Researcher: The surface this minibinder covers runs from the edge and face of a β-sheet onto neighbouring helices and loops. The target is an NADH:ubiquinone oxidoreductase 30kDa subunit domain-containing protein from the TACK group.

Target sequence: MSELDEISKILEGIPHEVKKARERRIFVQVPSDKLWEAVRRLRDNVEAQHVVTITGIDTGENIELLYHLWSPKVKSLITVRTTVPRDSPSIRSIVDLIPGATLYEREVHDMLGVNFINHPNLARLLLPEDWPENLHPLRKDVKLEELRKLIFGR

Starting binder: MSEIERKVEEFVKELEENGHEVTFAEVFEYEGNKYAFARVDGYTYFFRPEHIELIKETILDEN

Here is the predicted structure of the unmutated complex.
């Protein structure tokens, strides 16, 4: 049974797509309301317990979240992709499954405004204390000139 | 030119050679940590510079 067949069987009952992009690189897409359960099953069944990083992407209408999980069992980086609405970006935190996600979820929260439900500490980590509360620097509506001013102090 | 700046230039070059449009790619520093953002094909990515190869591969493999 191939790696893709194994992962697809693990995710049975969850709408999903699984793709092998190259050796040791697997992409999984799931709905955002199934992300927590998908990560739990991957953690439990293929030892995907190491969060390498979490990527947030502002696409204009949505924010895509990419959870990059290393699986020593399948010897692959498994990228679990999901999408949340840009206007109300909310998703259940995975920190209770994988504590190593703590700081990466805080970074995405600070930069893209994603609300991670049940996250133990969403204190602003990266931005100065006087940073405007509603200014999330990586959203498409933040102009590059404004971002440079806030980051570089001009 | 620093090693990070060289990696960002290579990131931009390789993406453009593979048909992607890179509007900007910038490194910044905050409280002793380095971060990067890049706008590729209209999408804005935030990442740590040590993951730049992962981000490049993710973009190249997204299809």
């Amino acid at each position: 049974m191939s790696e893709l067949d194994e992962i697809s069987k693990i995710l049975e009952g969850i709408p999903h797509e699984v793709k092998k992009a190259r050796e040791r690189r697997i992409f999984v897409q799931v709905p955002s309301d199934k992300l927590w359960e998908a990560v739990r099953r991957l953690r439990d069944n293929v030892e995907a317990q190491h969060v390498v990083t979490i990527t947030g992407i502002d696409t204009g209408e949505n924010i895509e979240l990419l959870y990059h999980l290393w699986s020593p069992k399948v010897k692959s980086l498994i990228t679990v992709r999901t999408t949340v609405p840009r206007d109300s970006p909310s998703i259940r935190s995975i920190v209770d499954l994988i504590p190593g996600a703590t700081l990466y979820e805080r970074e995405v929260h600070d930069m893209l405004g994603v609300n991670f439900i049940n996250h133990p500490n969403l204190a602003r980590l990266l931005l100065p204390e006087d940073w405007p509360e509603n200014l999330h620097p990586l959203r498409k509506d933040v102009k590059l000139e404004e971002l440079r001013k806030l980051i570089f102090g001009r | 030119m620093s090693e990070i700046e060289r990696k960002v230039e290579e990131f931009v070059k390789e993406l453009e050679e593979n048909g992607h449009e890179v509007t900007f790619a910038e490194v910044f520093e905050y409280e002793g940590n380095k971060y990067a953002f890049a706008r590729v094909d209209g999408y804005t990515y935030f990442f740590r510079p040590e993951h730049i190869e992962l981000i490049k591969e993710t973009i190249l493999d997204e299809n």

Modeller: All the structures and outcomes we discuss are computed, and none is measured. Each candidate is compared with the reference, the best design up to that point.

Researcher: What comes of Y43→K with Y45→W? Both tyrosines sit on the binder's third strand against target I57, and Y43 also meets target T59.

Modeller: Predicted affinity rises sharply, and both substitutions enter the reference. K43 keeps the same partners, while W45 spreads over target T55, I57 and L66. The larger ring probably covers the sheet better, though neither change is isolated.

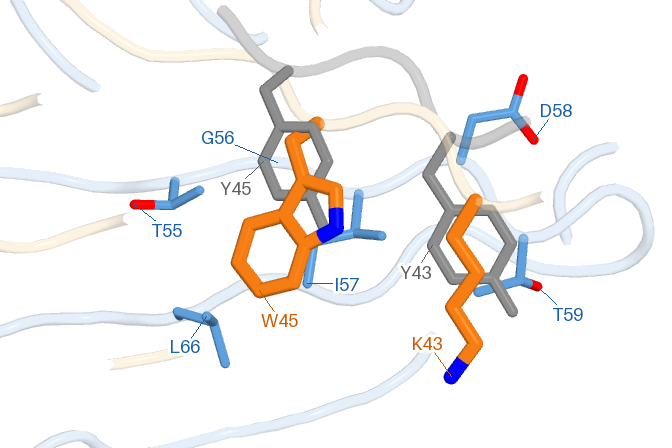
Y45→W and Y43→K, with old side chains gray and new ones orange, beside target T55, I57, T59 and L66 in blue. Each close-up shows one of several predicted models, with close polar atoms joined by dashes; only those that persist from model to model count as bonds in the text.

Researcher: And Y30→M with F46→L? Y30, on the first strand, has no stable partner. F46, on the third, lies against target E107 and M111 and pairs its backbone with target G56.

Modeller: Predicted affinity falls steeply. M30 reaches target L126, L127 and P128. L46 touches target M111 and L138 but loses the backbone hydrogen bond, so weaker strand pairing may contribute.

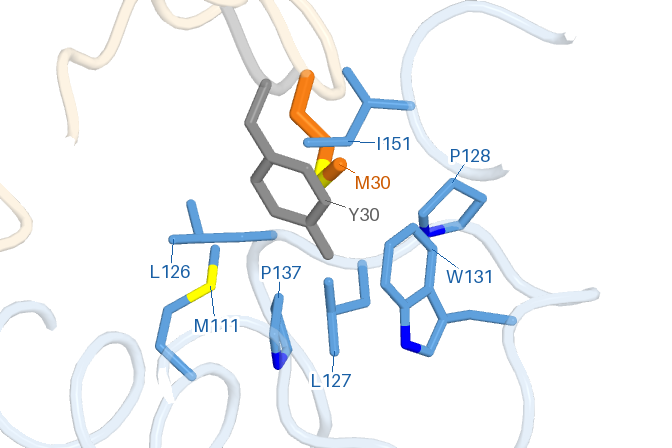
Y30→M near target L126, L127 and P128.

Researcher: What about F37→Y, on the second strand, where phenylalanine contacts target L147?

Modeller: It is computed to be unfavorable. Y37 sits against target L138 and L147, hydrophobic surroundings that probably suit a hydroxyl poorly.

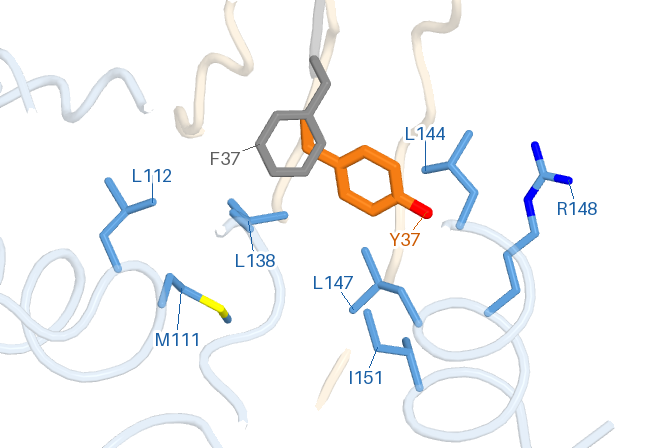
F37→Y among target M111, L138, L147 and I151.

Researcher: Take Y30→S with E57→G. Y30 has no lasting contact, while E57, in the binder's second helix, forms a salt bridge with target R22.

Modeller: Predicted affinity decreases. S30 hydrogen-bonds to the backbone of target L126, but the salt bridge goes, as does binder H51's bond to target T53. Glycine may also loosen the helix.

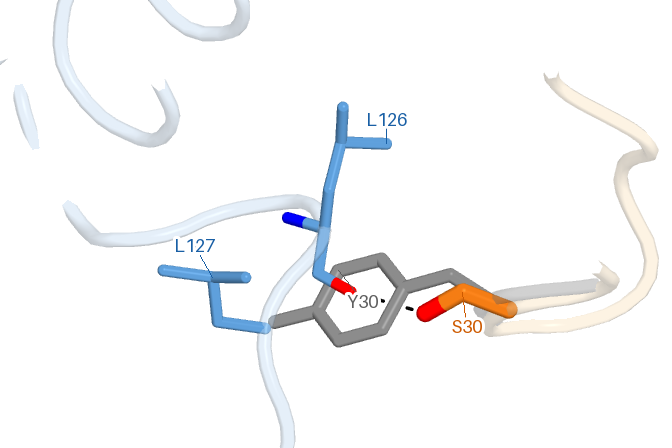
Y30→S by target L126 and L127, with the old binder overlaid on the new pose.

Researcher: How does T44→E with L54→Q fare? T44 pairs its backbone with target D58, and L54, in the second helix, rests on target H68 and L77.

Modeller: This candidate is far less likely to bind, by the model. No reliable binding arrangement emerges, so contacts cannot tell us which substitution matters.

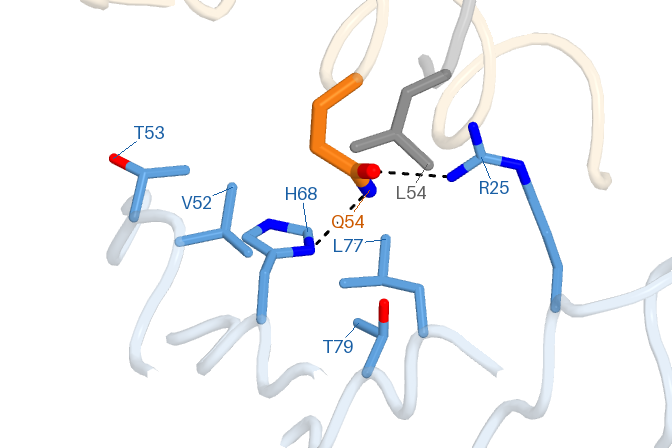
L54→Q with target T53, H68 and L77.

Researcher: Suppose F46→L comes with L54→Y, replacing the ring beside target E107 and M111 and the leucine on target H68 and L77?

Modeller: Predicted affinity is much lower, and the binder's placement is uncertain. Both candidates with L46 do badly, which casts suspicion on it without isolating it.

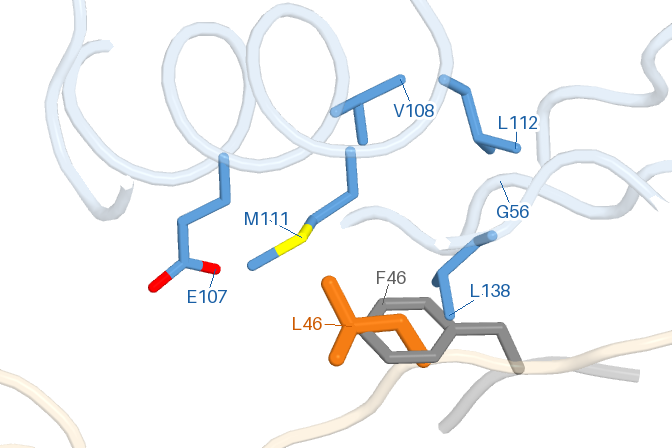
F46→L with target G56, E107 and M111.

Researcher: What of N33→R? This second-strand asparagine makes no consistent contact.

Modeller: Predicted affinity increases, so R33 joins the reference. It lies against target L103, although binder F37 leaves target L147. Arginine's length probably reaches surface that asparagine cannot.

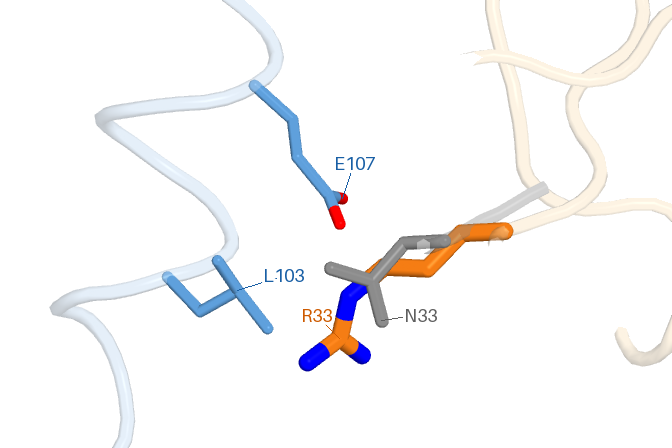
N33→R beside target L103 and E107.

Researcher: And F46→H alone? F46 now touches target E107, V108, M111 and L112, with its backbone bonded to target G56.

Modeller: Predicted affinity falls. H46 keeps the backbone bond and meets target M111 and L138, but the binder shifts and its Y35 loses target E107. This largely hydrophobic patch seems to prefer phenylalanine to a smaller, more polar ring.

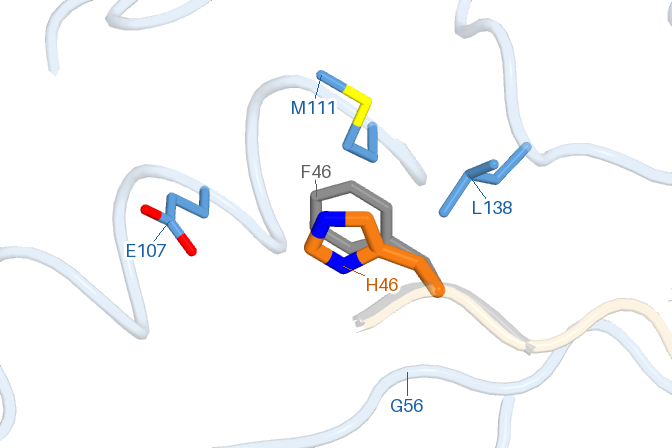
F46→H near target G56, M111 and L138, with the old binder overlaid on the new pose.

Researcher: E26, on the first strand, has no regular partner. What does E26→V do?

Modeller: Predicted affinity is about the same, and the reference stands. V26 contacts target L135, P137 and L147, so added contacts evidently need not bring a gain.

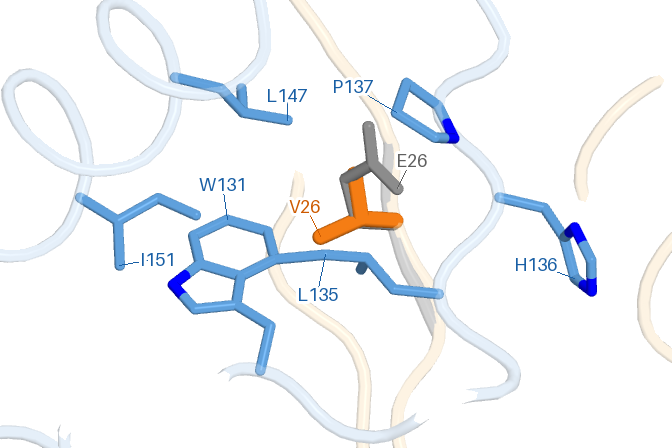
E26→V by target L135, P137 and L147, with the old binder overlaid on the new pose.

Researcher: Consider F46→P with E62→R. F46 occupies the patch around target M111, while E62, in the binder's tail, touches target F27 and forms a salt bridge with target R81.

Modeller: The pair is computed to be strongly unfavorable, with no dependable pose. Proline lacks both the aromatic ring and the backbone NH used in strand pairing, and arginine could repel target R81. Either might be responsible.

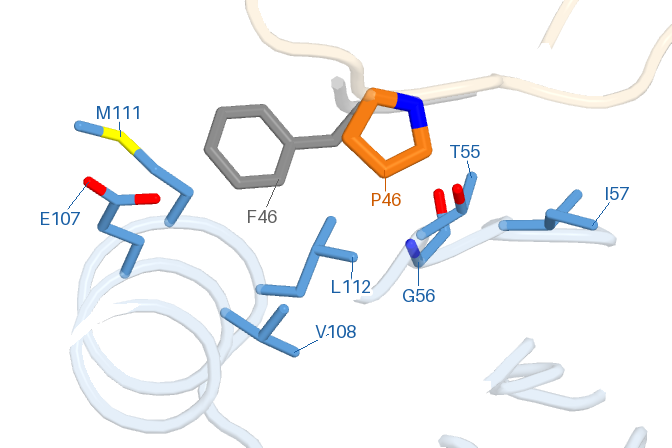
F46→P placed on the reference pose, near target G56, V108 and M111.

Researcher: What about Y35→R with I55→L? Y35, on the second strand, hydrogen-bonds to target E107 and leans on it and target M111. I55, in the second helix, covers target T55.

Modeller: Predicted affinity decreases greatly. R35 makes a salt bridge with target E107 but leaves M111, and L55 only grazes target T55. The charge pair apparently cannot make up for looser packing.

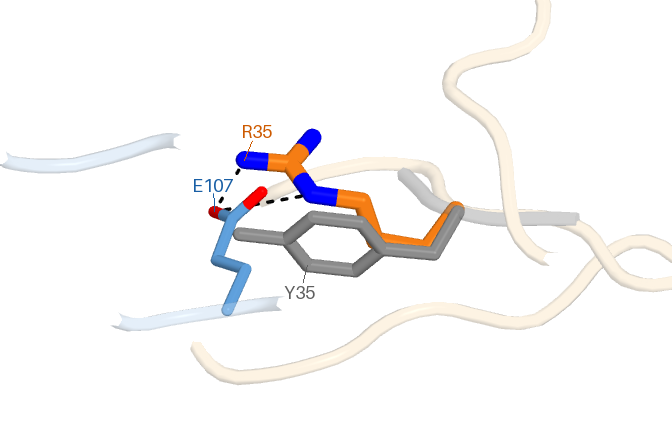
Y35→R beside target E107, with the old binder overlaid on the new pose.

Researcher: And Y30→V with E62→W? Y30 now meets target M111 and L144, and E62 engages target F27 and R81.

Modeller: Predicted affinity hardly moves, and neither is kept. V30 just brushes target M111, while W62 lies across target F27, T79 and R81. That packing may offset the lost salt bridge.

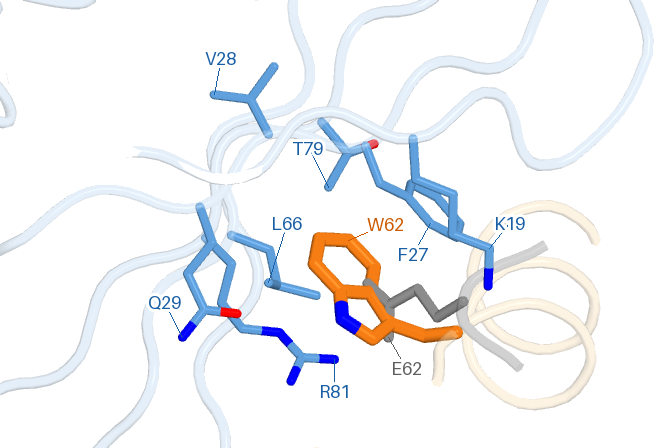
E62→W near target F27, T79 and R81.

Researcher: In the second helix, T58 hydrogen-bonds to target R25 and touches target F27. How does T58→L compare?

Modeller: It is about as likely to bind, by the model, so T58 stays. L58 skims target L66 and H68, and binder W45 loses some packing. A new salt bridge from binder E57 to target R25 may compensate.

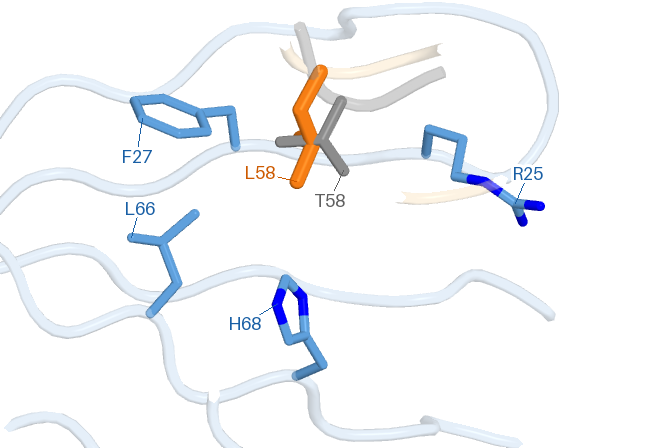
T58→L among target R25, F27, L66 and H68.

Researcher: What follows from R48→H with L54→Y? R48, on the third strand, rests on target Y104 and pairs with the charge of target E107. L54 contacts target H68 and L77.

Modeller: Predicted affinity is essentially unchanged, and the reference holds. H48 keeps target Y104 and hydrogen-bonds to E107, which gains a salt bridge from binder R33. Y54 retains target L77 and adds a backbone hydrogen bond with target R25. These exchanges seem to balance, further implicating F46→L in its earlier pairing with L54→Y.

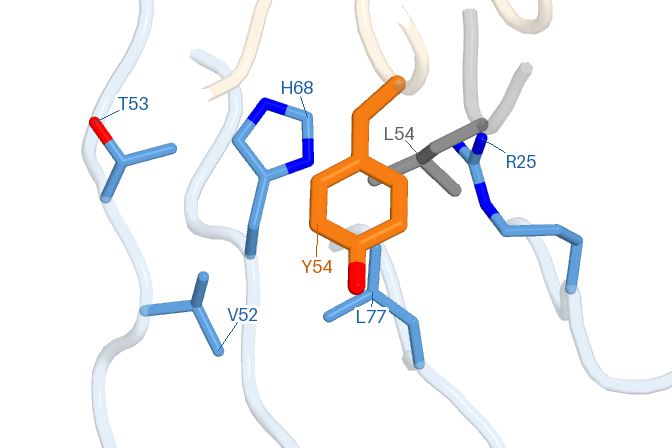
L54→Y beside target R25, H68 and L77.

Researcher: Take P49→A with H51→D, in the loop before the second helix. P49 has no settled contact, while H51 touches and hydrogen-bonds to target T53.

Modeller: Predicted affinity is higher, and both pass into the reference. A49 remains unengaged, and D51 keeps both interactions with target T53. Elsewhere, binder Y30 gains a hydrogen bond to target D110, and binder L54 eases off target L77. The altered loop may seat the binder better, but the credit cannot be divided.

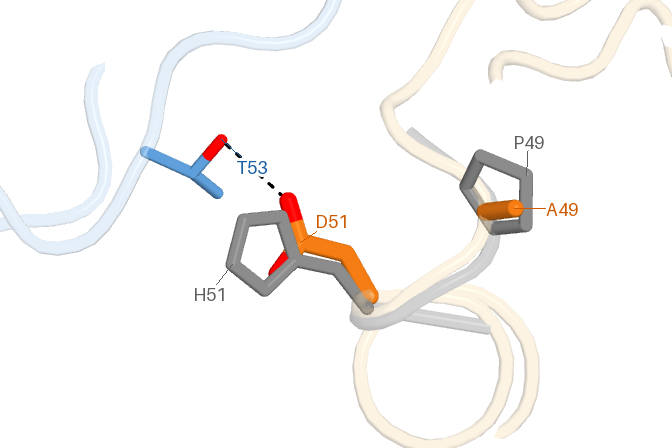
H51→D and P49→A with target T53, the old binder overlaid on the new pose.

Researcher: And K43→E with E57→M? K43 lies on target I57 and T59, and binder E57 forms a salt bridge with target R22.

Modeller: The pair is computed to be roughly neutral and is not adopted. E43 keeps target T59, and M57 lightly touches target R22 and R25. Neither original charge appears essential.

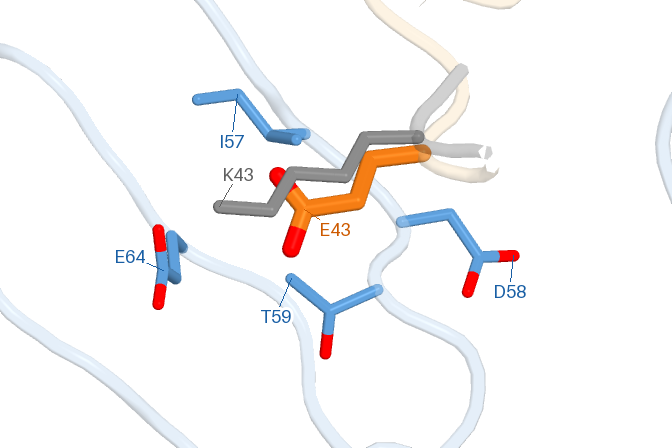
K43→E near target I57, T59 and E64.

Researcher: What does L54→A do? The leucine now makes only glancing contact with target R25, V52, T53, H68 and L77.

Modeller: Predicted affinity falls sharply. A54 retains just a faint contact with target R25, and binder F37 loses target M111. Since tyrosine is tolerated here alongside R48→H, bulk may be what keeps the helix seated.

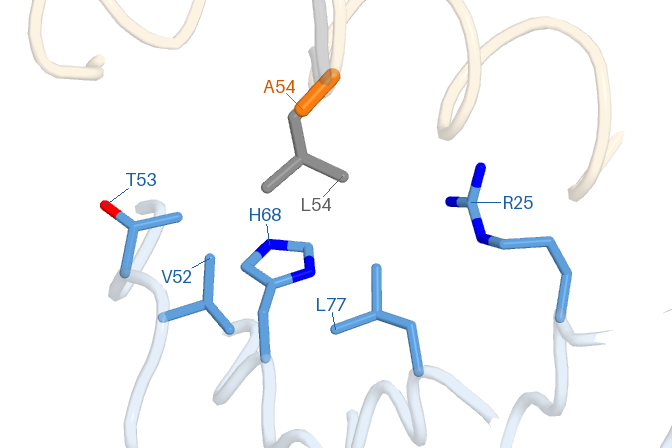
L54→A among target R25, V52, T53, H68 and L77.

Researcher: How about E29→I? This first-strand glutamate pairs its backbone with target H136.

Modeller: Predicted affinity stays level, and E29 remains. I29 has no persistent contact, suggesting that this backbone bond is dispensable.

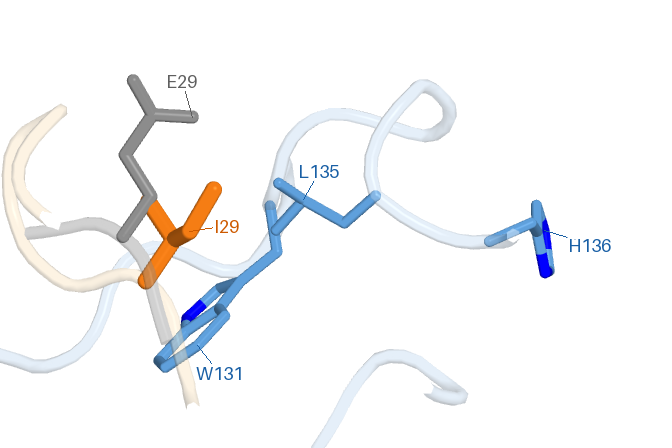
E29→I near target W131, L135 and H136.

Researcher: Which design is best overall?

Modeller: The one carrying N33→R, Y43→K, Y45→W, P49→A and H51→D. Its predicted affinity is far higher than the starting binder's, and its interface is modelled with confidence.

Final binder: MSEIERKVEEFVKELEENGHEVTFAEVFEYEGRKYAFARVDGKTWFFRAEDIELIKETILDEN

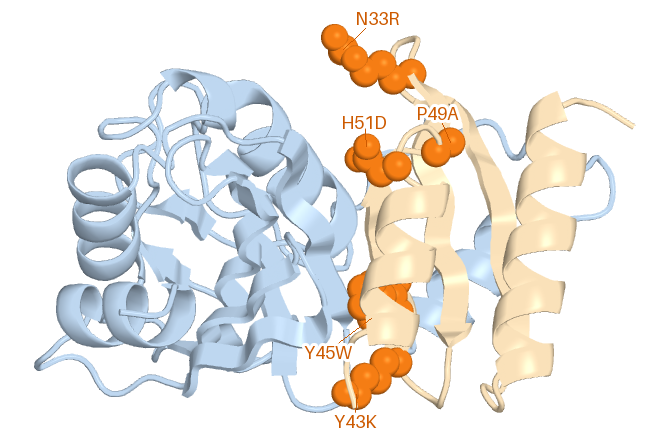
The whole final complex, with the target pale blue, the binder pale orange and side chains differing from the start as orange spheres.

Researcher: So what does this target want from a binder?

Modeller: The predictions favor a strand along the target's sheet edge, with binder T44 and F46 bonding to the backbone of target D58 and G56. They favor phenylalanine at binder positions 37 and 46, against target M111 and L112, a bulky residue at 54, and arginine's reach at 33. On evidence from paired substitutions, they also favor a broad aromatic at 45, tyrosine at 35 against target E107, isoleucine at 55 over target T55, and alanine with aspartate at 49 and 51.

Binder positions 26, 29 and 58 each tolerate the change tried. The things to avoid are more polar rings at 37 or 46, a small side chain at 54, and probably leucine or proline at 46.